# Antibody Fv variants against a Pelagibaculum spongiae HPr protein

The target was an HPr family phosphocarrier protein from Pelagibaculum spongiae.

Target sequence: MNSLTSSISVALCNRKGLHTRAAGKLVAVASQYDSSLKVNFNGRSADGHSIINLLTLGAPVNSVLELVACGDDAEPLLKAIHQLIASGFDEQEETS

Starting Fv, numbered sequentially along each chain: VH: EVQLVESGGGLVKPGGSLKLSCTASGFTFSTYSMSWVRQTPEKRLEWVAFINKNGTRTYYPDTVKGRFTISRDNAENTLYLQMSSLKSEDTAIYYCARHKRNRMDYWGLGTTLTVSS VL: DIQMTQSPSSLSASLGGRVTITCKASQDINDLLAWYQHKPGKGPRLLIHYASTLEPGIPSRFSGSGSGRDYSFSISNLEPEDVATYYCLQNYKGYSFGAGTKLELK

The two are predicted to dock like this:
């Protein structure tokens, strides 16, 4: 079995969910890696390297995303994306 | 302007060895993972080796594991495939291919290996 | 290993016509499926990735669809340059190709 595939599930915790700025940050992190990234939500899928495609998911806060990465650096890619999502896309500091 | 040019194919006897080369141009070779893929006489495509951009990780299918070694020289923009213990079923056209985001987006023209007595 | 069953093995069709090729995976491959065109004396050419996304510069008469285990590839308005062998590739777990479909014009 080829070990180039990894997947995780992660919940959105930022108030606006997977909105334009969050999708932009996700793509920026993903661009540092050379693996494919699929983001699945409610039976819909998006290319994790495409802001526009990610926005079509319409995923609000508390949505559980399945992230599927394939490639040589799939595991570190998923760790980086998990950290970004767990931090709320670094947006929680702007609640005021 | 991406170009991949394979060379080093030829006729070898079973049990023999051969080293293929692939010279890359038109892109920054050292930032891309690479593969070798072969086309058999029956026109089947088979992936045979992968190497990451800095050469620290390699992967092979069981059919060639232990007999084939992929390597790269980033200073010379060259990918290699060392093949040993060759069998008649290794007869194929061998392509090098560039990976981008886990897909082989550019391939060379191929070089032919024939393994025959 | 993931097996890709591609059909048909060969096709004959008229200029201006439409053909459809299918690939079935032995397990769900999460839309990580590509389509390639291969002409003798050339390297394979990537046409479609993620099952349905056209590569830059590929004419829109090429299309792909499907999900899960079942995927389709179509060419409309067939032109003489489309004479080739077509392959699907799963890149979900390793790399497995379909057996290919040889397209000829009548």
């Amino acid at each position: 079995m080829n070990s180039l595939t990894s997947s995780i599930s992660v919940a959105l915790c930022n108030r606006k969910g997977l909105h334009t700025r969050a999708a932009g940050k996700l793509v920026a992190v993903a661009s540092q890696y050379d693996s494919s990234l699929k983001v699945n939500f409610n039976g819909r899928s998006a290319d994790g390297h495409s802001i526009i495609n990610l926005l079509t998911l319409g995923a609000p806060v508390n949505s559980v995303l399945e992230l599927v990465a394939c490639g040589d650096d799939a595991e570190p890619l998923l760790k980086a994306i998990h950290q970004l999502i767990a931090s709320g896309f670094d947006e929680q500091e702007e609640t005021s | 302007e991406v170009q991949l040019v394979e060379s080093g194919g030829g006729l070898v006897k079973p049990g023999g060895s051969l080293k293929l080369s692939c010279t890359a141009s038109g892109f920054t070779f050292s930032t891309y993972s690479m593969s070798w893929v072969r086309q058999t006489p029956e026109k089947r495509l088979e992936w045979v080796a992968f190497i990451n951009k800095n050469g620290t990780r390699t992967y092979y299918p069981d059919t060639v594991k232990g007999r084939f070694t992929i390597s790269r020289d980033n200073a010379e923009n060259t990918l290699y495939l060392q093949m040993s213990s060759l069998k008649s079923e290794d007869t194929a056209i061998y392509y090098c291919a560039r990976h981008k985001r886990n897909r082989m987006d550019y391939w060379g023209l191929g070089t032919t290996l024939t393994v025959s007595s | 290993d993931i097996q890709m069953t591609q059909s048909p093995s060969s096709l004959s069709a008229s200029l201006g016509g439409r053909v459809t090729i299918t690939c079935k995976a032995s397990q769900d491959i999460n839309d990580l499926l590509a389509w390639y065109q291969h002409k003798p004396g050339k390297g394979p050419r990537l046409l479609i990735h993620y099952a349905s996304t056209l590569e830059p510069g590929i004419p829109s008469r090429f299309s792909g669809s499907g999900s899960g285990r079942d995927y389709s590839f179509s060419i409309s308005n067939l032109e003489p340059e489309d004479v080739a062998t077509y392959y699907c590739l799963q890149n979900y777990k390793g790399y497995s190709f379909g057996a290919g479909t040889k397209l000829e014009l009548k």

All structures and binding outcomes here were computed, not measured.

## Heavy N52->Q and light D31->S

Model output for this pair: greatly impaired binding. Heavy N52 in CDR-H2 had hydrogen-bonded to target D72, and light D31 in CDR-L1 had formed a salt bridge with target K38. Lengthening the amide or removing the charge may have disturbed these anchors, but the variant could not be placed reliably.

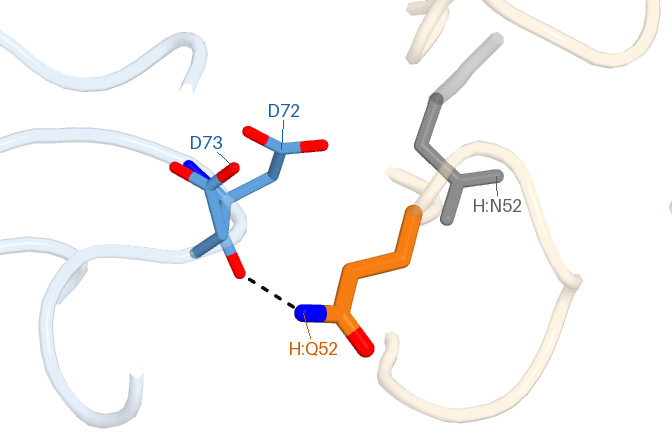
Heavy N52->Q near target D72 and D73, with the old side chain gray, the new one orange and target residues blue. Here and below, any dashes link polar atoms that lie close in one sampled model; the text follows the consensus of the predictions, so the two can differ.

## Heavy S33->T and R57->G, light Y92->S and G94->K

Predicted binding under these replacements was severely impaired, and no dependable complex emerged. Glycine removed heavy R57's salt bridge to target D72, while serine removed the light Y92 ring (CDR-L3) that lay against target T5 and C70. Either loss could have mattered. The other two positions had made little or no contact.

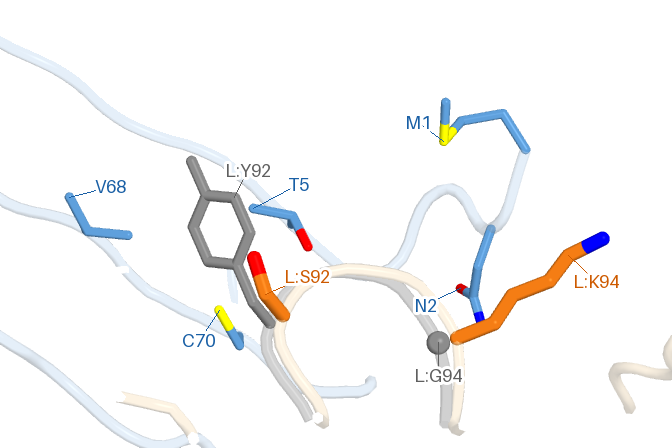
Light Y92->S and G94->K, laid onto the earlier pose, near target T5, V68 and C70.

## Heavy Y59->I, light D31->L, L32->M and Y92->L

Introducing this set lowered predicted binding. Heavy I59 still met target L4 but could not hydrogen-bond to target D72, and light L31 gave up the salt bridge to target K38. Light L92 kept only the backbone hydrogen bond to target T5. Light M32 fitted more closely against target C70, apparently too little compensation.

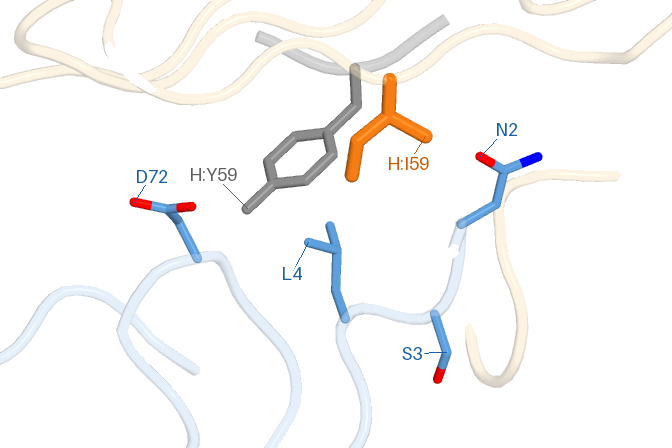
Heavy Y59->I near target N2, L4 and D72.

## Heavy N52->D, Y59->G and R101->S, light Y92->F

This variant's predicted affinity decreased sharply, and its placement was uncertain. Heavy D52 would have put a negative charge beside target D72, while glycine removed heavy Y59's hydrogen bond to that residue. Heavy R101 in CDR-H3 had rested against target H49. The separate effects, including that of losing light Y92's hydroxyl, were unresolved.

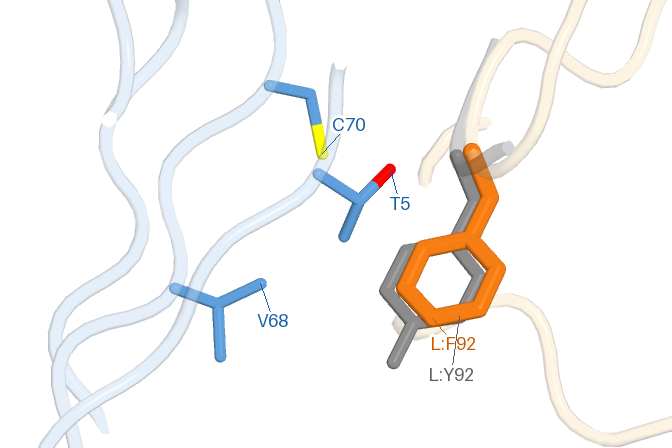
Light Y92->F, laid onto the earlier pose, near target T5, V68 and C70.

## Light L32->F, Y50->F and N91->A

Model output for this trio: improved binding. In CDR-L1, light L32 had only grazed target S36 and C70, whereas phenylalanine covered both and reached target K38. A broad ring plausibly suited this stretch of strands. Light F50 in CDR-L2 kept target D47 and exchanged target S36 for K38 and A46, while light 91 remained peripheral. No replacement was isolated, and all three entered the running best.

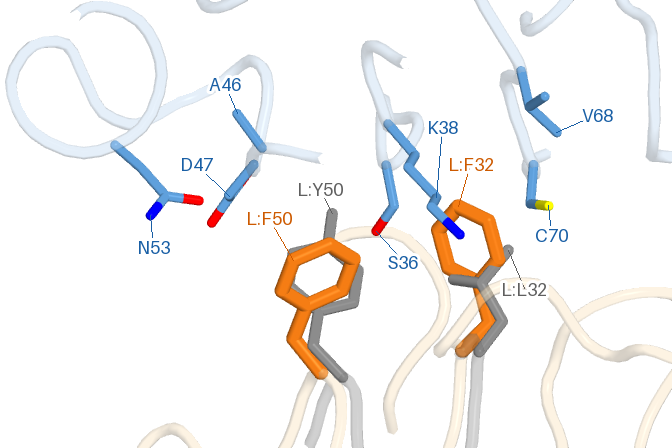
Light Y50->F and L32->F near target S36, K38, D47 and C70.

## Heavy N52->Y and Y59->H, light F50->W and K93->S

Computed binding under these replacements was impaired. Heavy Y52 hydrogen-bonded to target D73 instead of D72. Heavy H59 kept its bond to target D72 but lost target M1 and N2, and light S93 drew back from target T5. Light W50 added target L37, so wider coverage there did not guarantee a gain.

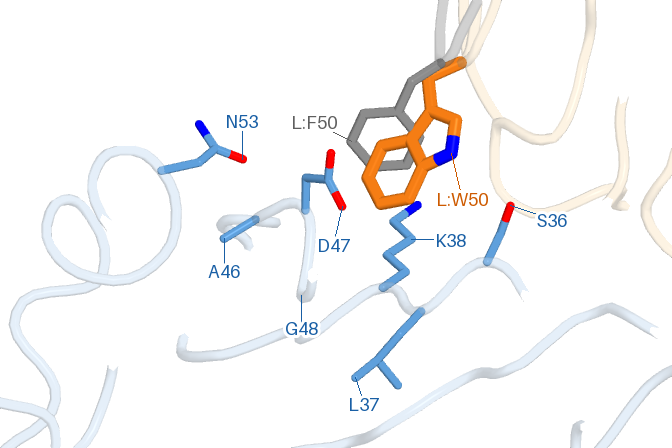
Light F50->W near target L37, K38, A46 and D47.

## Heavy R57->H and light I29->V

Introducing this pair raised predicted binding, and both joined the running best. Heavy H57 stayed against target D72, replacing arginine's salt bridge with a hydrogen bond. Light 29 made no lasting target contact before or after. The contacts did not readily explain the gain, but suggested that heavy 57 need not carry a full positive charge.

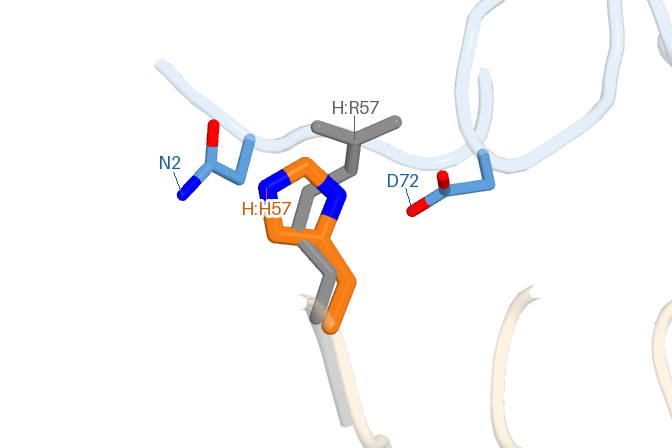
Heavy R57->H near target N2 and D72.

## Heavy F50->Y and Y59->N, light F50->S and G94->A

The variant's modelled affinity decreased steeply, leaving no trustworthy structure. Heavy F50 and Y59 in CDR-H2 had both engaged target D72, and light F50 had covered target K38, A46 and D47. Exchanging two of these rings for small polar side chains probably cost contact surface. Light G94 had been outside the interface.

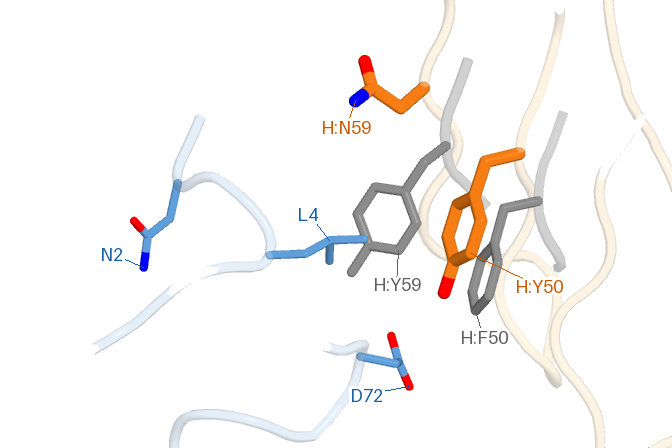
Heavy Y59->N and F50->Y near target N2, L4 and D72.

## Light F32->Y and Y92->T

Model output for these two replacements: greatly impaired binding. Light Y32 hydrogen-bonded to the backbone of target K38 and V68 but lost phenylalanine's close fit against them. Light T92 retained the backbone bond to target T5 without the ring's contact with target T5 and C70. The new hydrogen bonds apparently could not offset the lost packing.

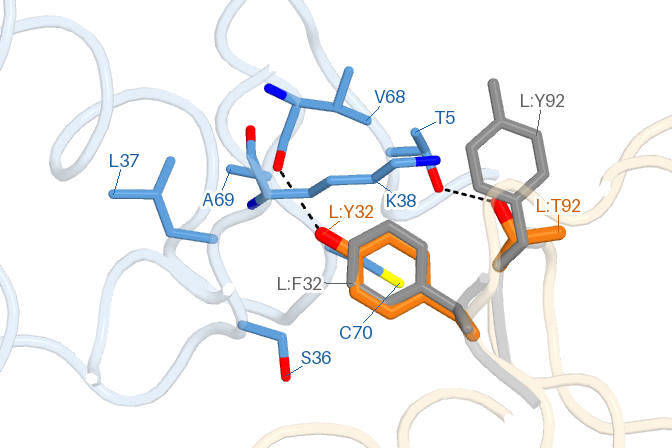
Light F32->Y and Y92->T near target T5, K38, V68 and C70.

## Heavy S33->P, Y59->R and H99->E, light S52->K

Predicted binding under this set was improved, and all four entered the running best. Heavy R59 kept contact with target L4 and formed a salt bridge with target D72, a sensible pairing for this acidic loop. Heavy P33 in CDR-H1 settled against target D34, which also gained contact with heavy K53 and a backbone hydrogen bond with heavy N102. Heavy N52 lost its bond to target D72. Heavy E99 and light K52 made no persistent contact, and the credit could not be divided.

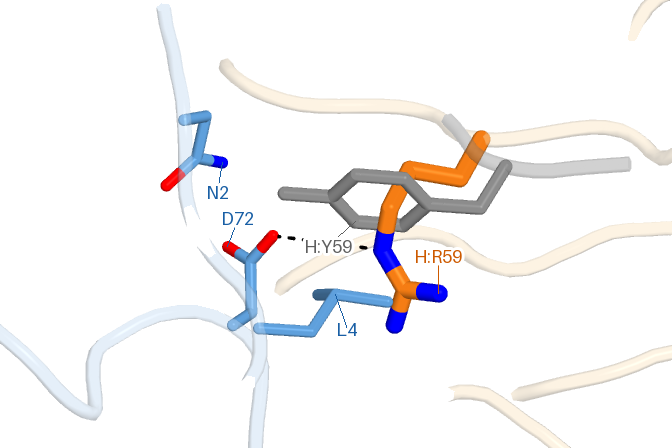
Heavy Y59->R near target N2, L4 and D72.

## Heavy F50->Y and N102->M, light F50->N

Introducing these replacements lowered predicted binding. Heavy M102 in CDR-H3 kept target G71 but lost target C70 and the backbone bond to target D34. Heavy Y50 only brushed target D72, and heavy H57's bond to that residue disappeared. Light N50 traded ring contact for a hydrogen bond to target D47. Both target loops seemed less securely held.

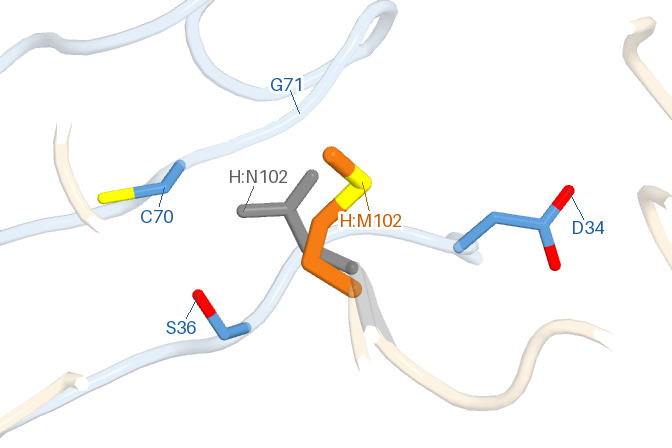
Heavy N102->M near target D34, S36, C70 and G71.

## Heavy F50->Y and light F32->I

This variant's expected affinity decreased sharply. Light F32 had spanned target S36, K38, V68 and C70, but isoleucine reached only the last, probably lacking the ring's breadth. Heavy Y50 gained a hydrogen bond to target D72 while heavy H57 lost its own, and heavy N102 let go of target D34 and G71.

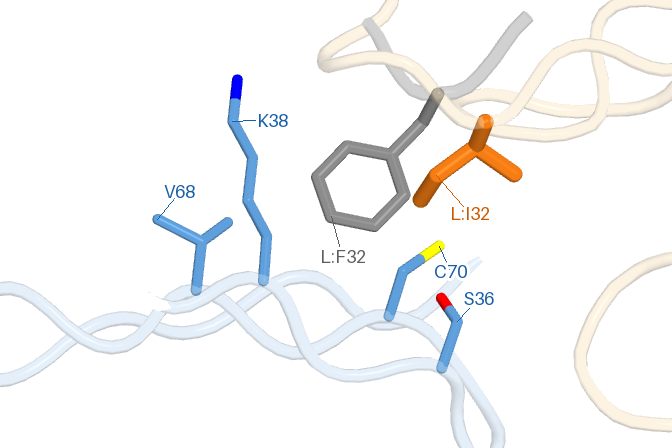
Light F32->I near target S36, K38, V68 and C70.

## Heavy H57->R and R59->L

Model output for this exchange: impaired binding. Heavy R57 regained its salt bridge to target D72, while heavy L59 kept target L4 but could not pair with the acid. Heavy K53 also left target D34. One arginine beside target D72 was seemingly less effective than histidine and arginine together.

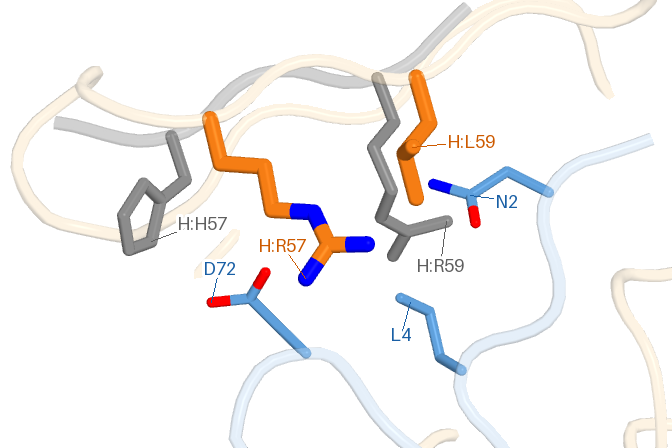
Heavy R59->L and H57->R near target L4 and D72.

## Heavy F50->Y, R101->K and N102->T, light F32->Y

Computed binding under this combination was severely impaired. Light Y32 kept phenylalanine's contacts and added hydrogen bonds, heavy K101 bonded to the backbone of target Y33, and heavy Y50 stayed against target D72. Heavy T102 traded its backbone bond with target D34 for bonds to target S36 and C70. These contacts did not explain so large a fall.

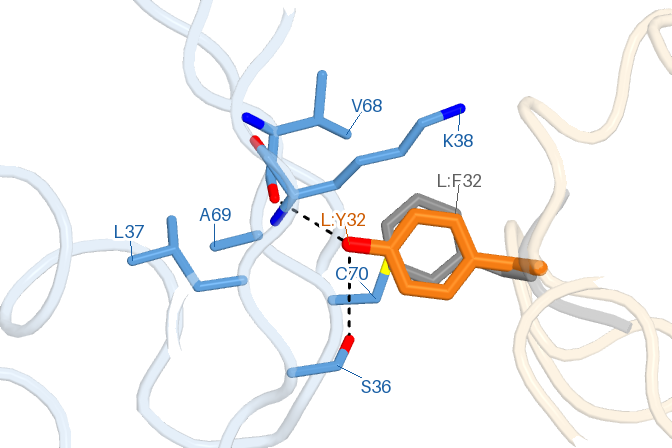
Light F32->Y near target S36, K38, V68 and C70.

## Light F32->L and F50->L

Introducing both leucines greatly lowered predicted binding. Light L32 retained only target C70, and light L50 only target D47. Heavy N102 also lost target D34 and G71, and light Y92 lost target C70. Since leucine is also hydrophobic, the rings' size and flat shape probably mattered.

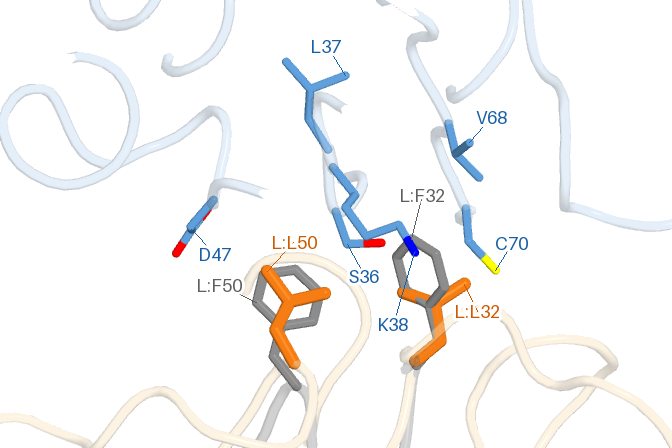
Light F32->L and F50->L near target S36, K38, D47 and C70.

## Light F32->H, F50->H and K93->V

The variant's predicted affinity decreased drastically, with no reliable binding mode. Histidine offered smaller, more polar rings where the phenylalanines had covered the target strands around S36, which may have been a poor match. Light K93 had made only glancing contact with target T5.

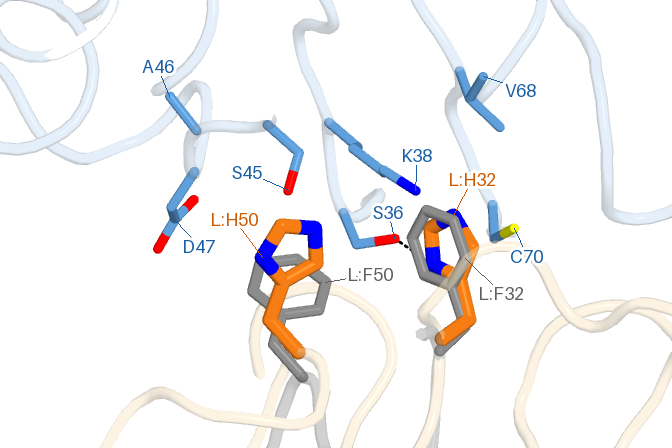
Light F32->H and F50->H near target S36, K38, D47 and V68.

## Light N30->D, Y92->F and K93->P

Model output for this group: greatly impaired binding. Light D30 exchanged a backbone hydrogen bond to target K38 for a salt bridge. Light F92 left target T5, losing its backbone bond, and lay against target C70, G71 and D72. Heavy F50 lost target D72, and heavy R59 lost target L4. Proline's rigid backbone may have rearranged CDR-L3, though its effect was not isolated.

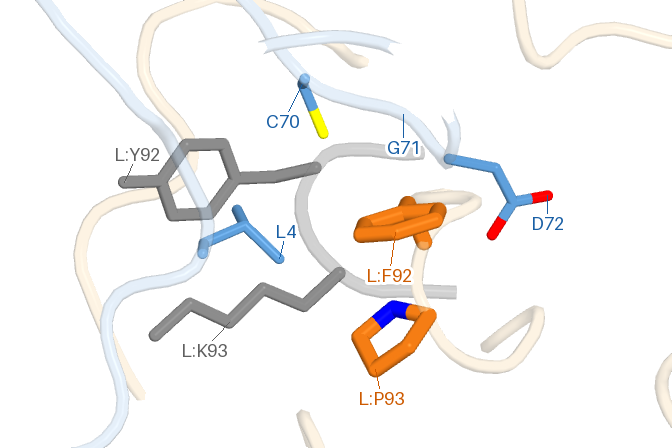
Light Y92->F and K93->P, with the old binder laid onto the new pose, near target L4, C70, G71 and D72.

## Light D31->S and Y92->K

Predicted binding under this pair was impaired. Light S31 lost the salt bridge and scarcely reached target K38. Light K92 preserved tyrosine's backbone bond and its contact with target T5 and C70. The missing charge pair was the more visible explanation, although lysine may also have contributed.

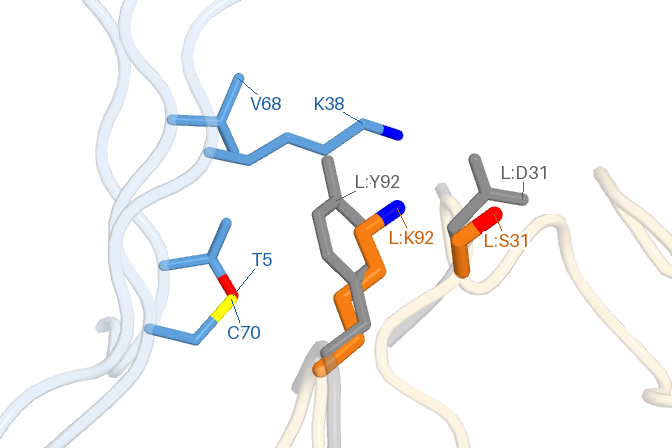
Light Y92->K and D31->S near target T5, K38 and C70.

## The final design and the target's preferences

The overall best carried heavy S33->P, R57->H, Y59->R and H99->E with light I29->V, L32->F, Y50->F, S52->K and N91->A. It was predicted to bind far better than the start, through a confidently modelled interface.

Final sequence: VH: EVQLVESGGGLVKPGGSLKLSCTASGFTFSTYPMSWVRQTPEKRLEWVAFINKNGTHTRYPDTVKGRFTISRDNAENTLYLQMSSLKSEDTAIYYCAREKRNRMDYWGLGTTLTVSS VL: DIQMTQSPSSLSASLGGRVTITCKASQDVNDFLAWYQHKPGKGPRLLIHFAKTLEPGIPSRFSGSGSGRDYSFSISNLEPEDVATYYCLQAYKGYSFGAGTKLELK

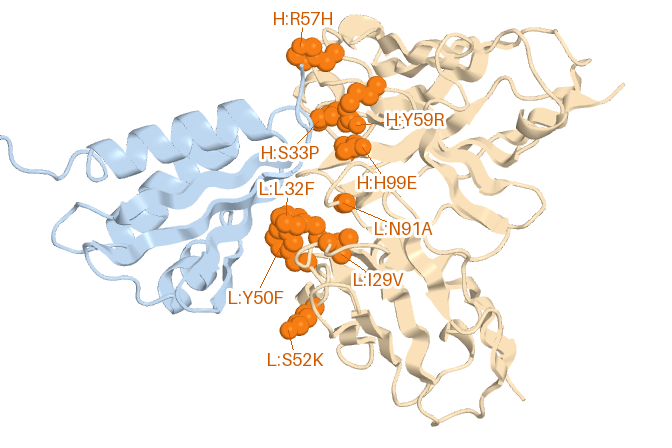
The whole final complex, with the target pale blue, the binder pale orange and side chains that differ from the start as orange spheres.

The predictions favored broad, nonpolar rings over the target's strands: light F32 across target S36, K38, V68 and C70, and light F50 against target S36 and D47. They also favored keeping light Y92 at target T5 and C70, and acidic light D31 opposite target K38.

At the target's acidic loops, the predictions favored donors and positive charges supported by close packing. Heavy H57 and R59 engaged target D72 beside heavy F50, while heavy P33, K53 and the backbone of heavy N102 held target D34.

Replacements were always tested in groups, so the cautions are inferences. The predictions disfavored variants that gave up the light-chain phenylalanines, removed the charge at light 31, put an aliphatic side chain at heavy 59, or added a hydroxyl at heavy 50 or light 32, even when new hydrogen bonds formed.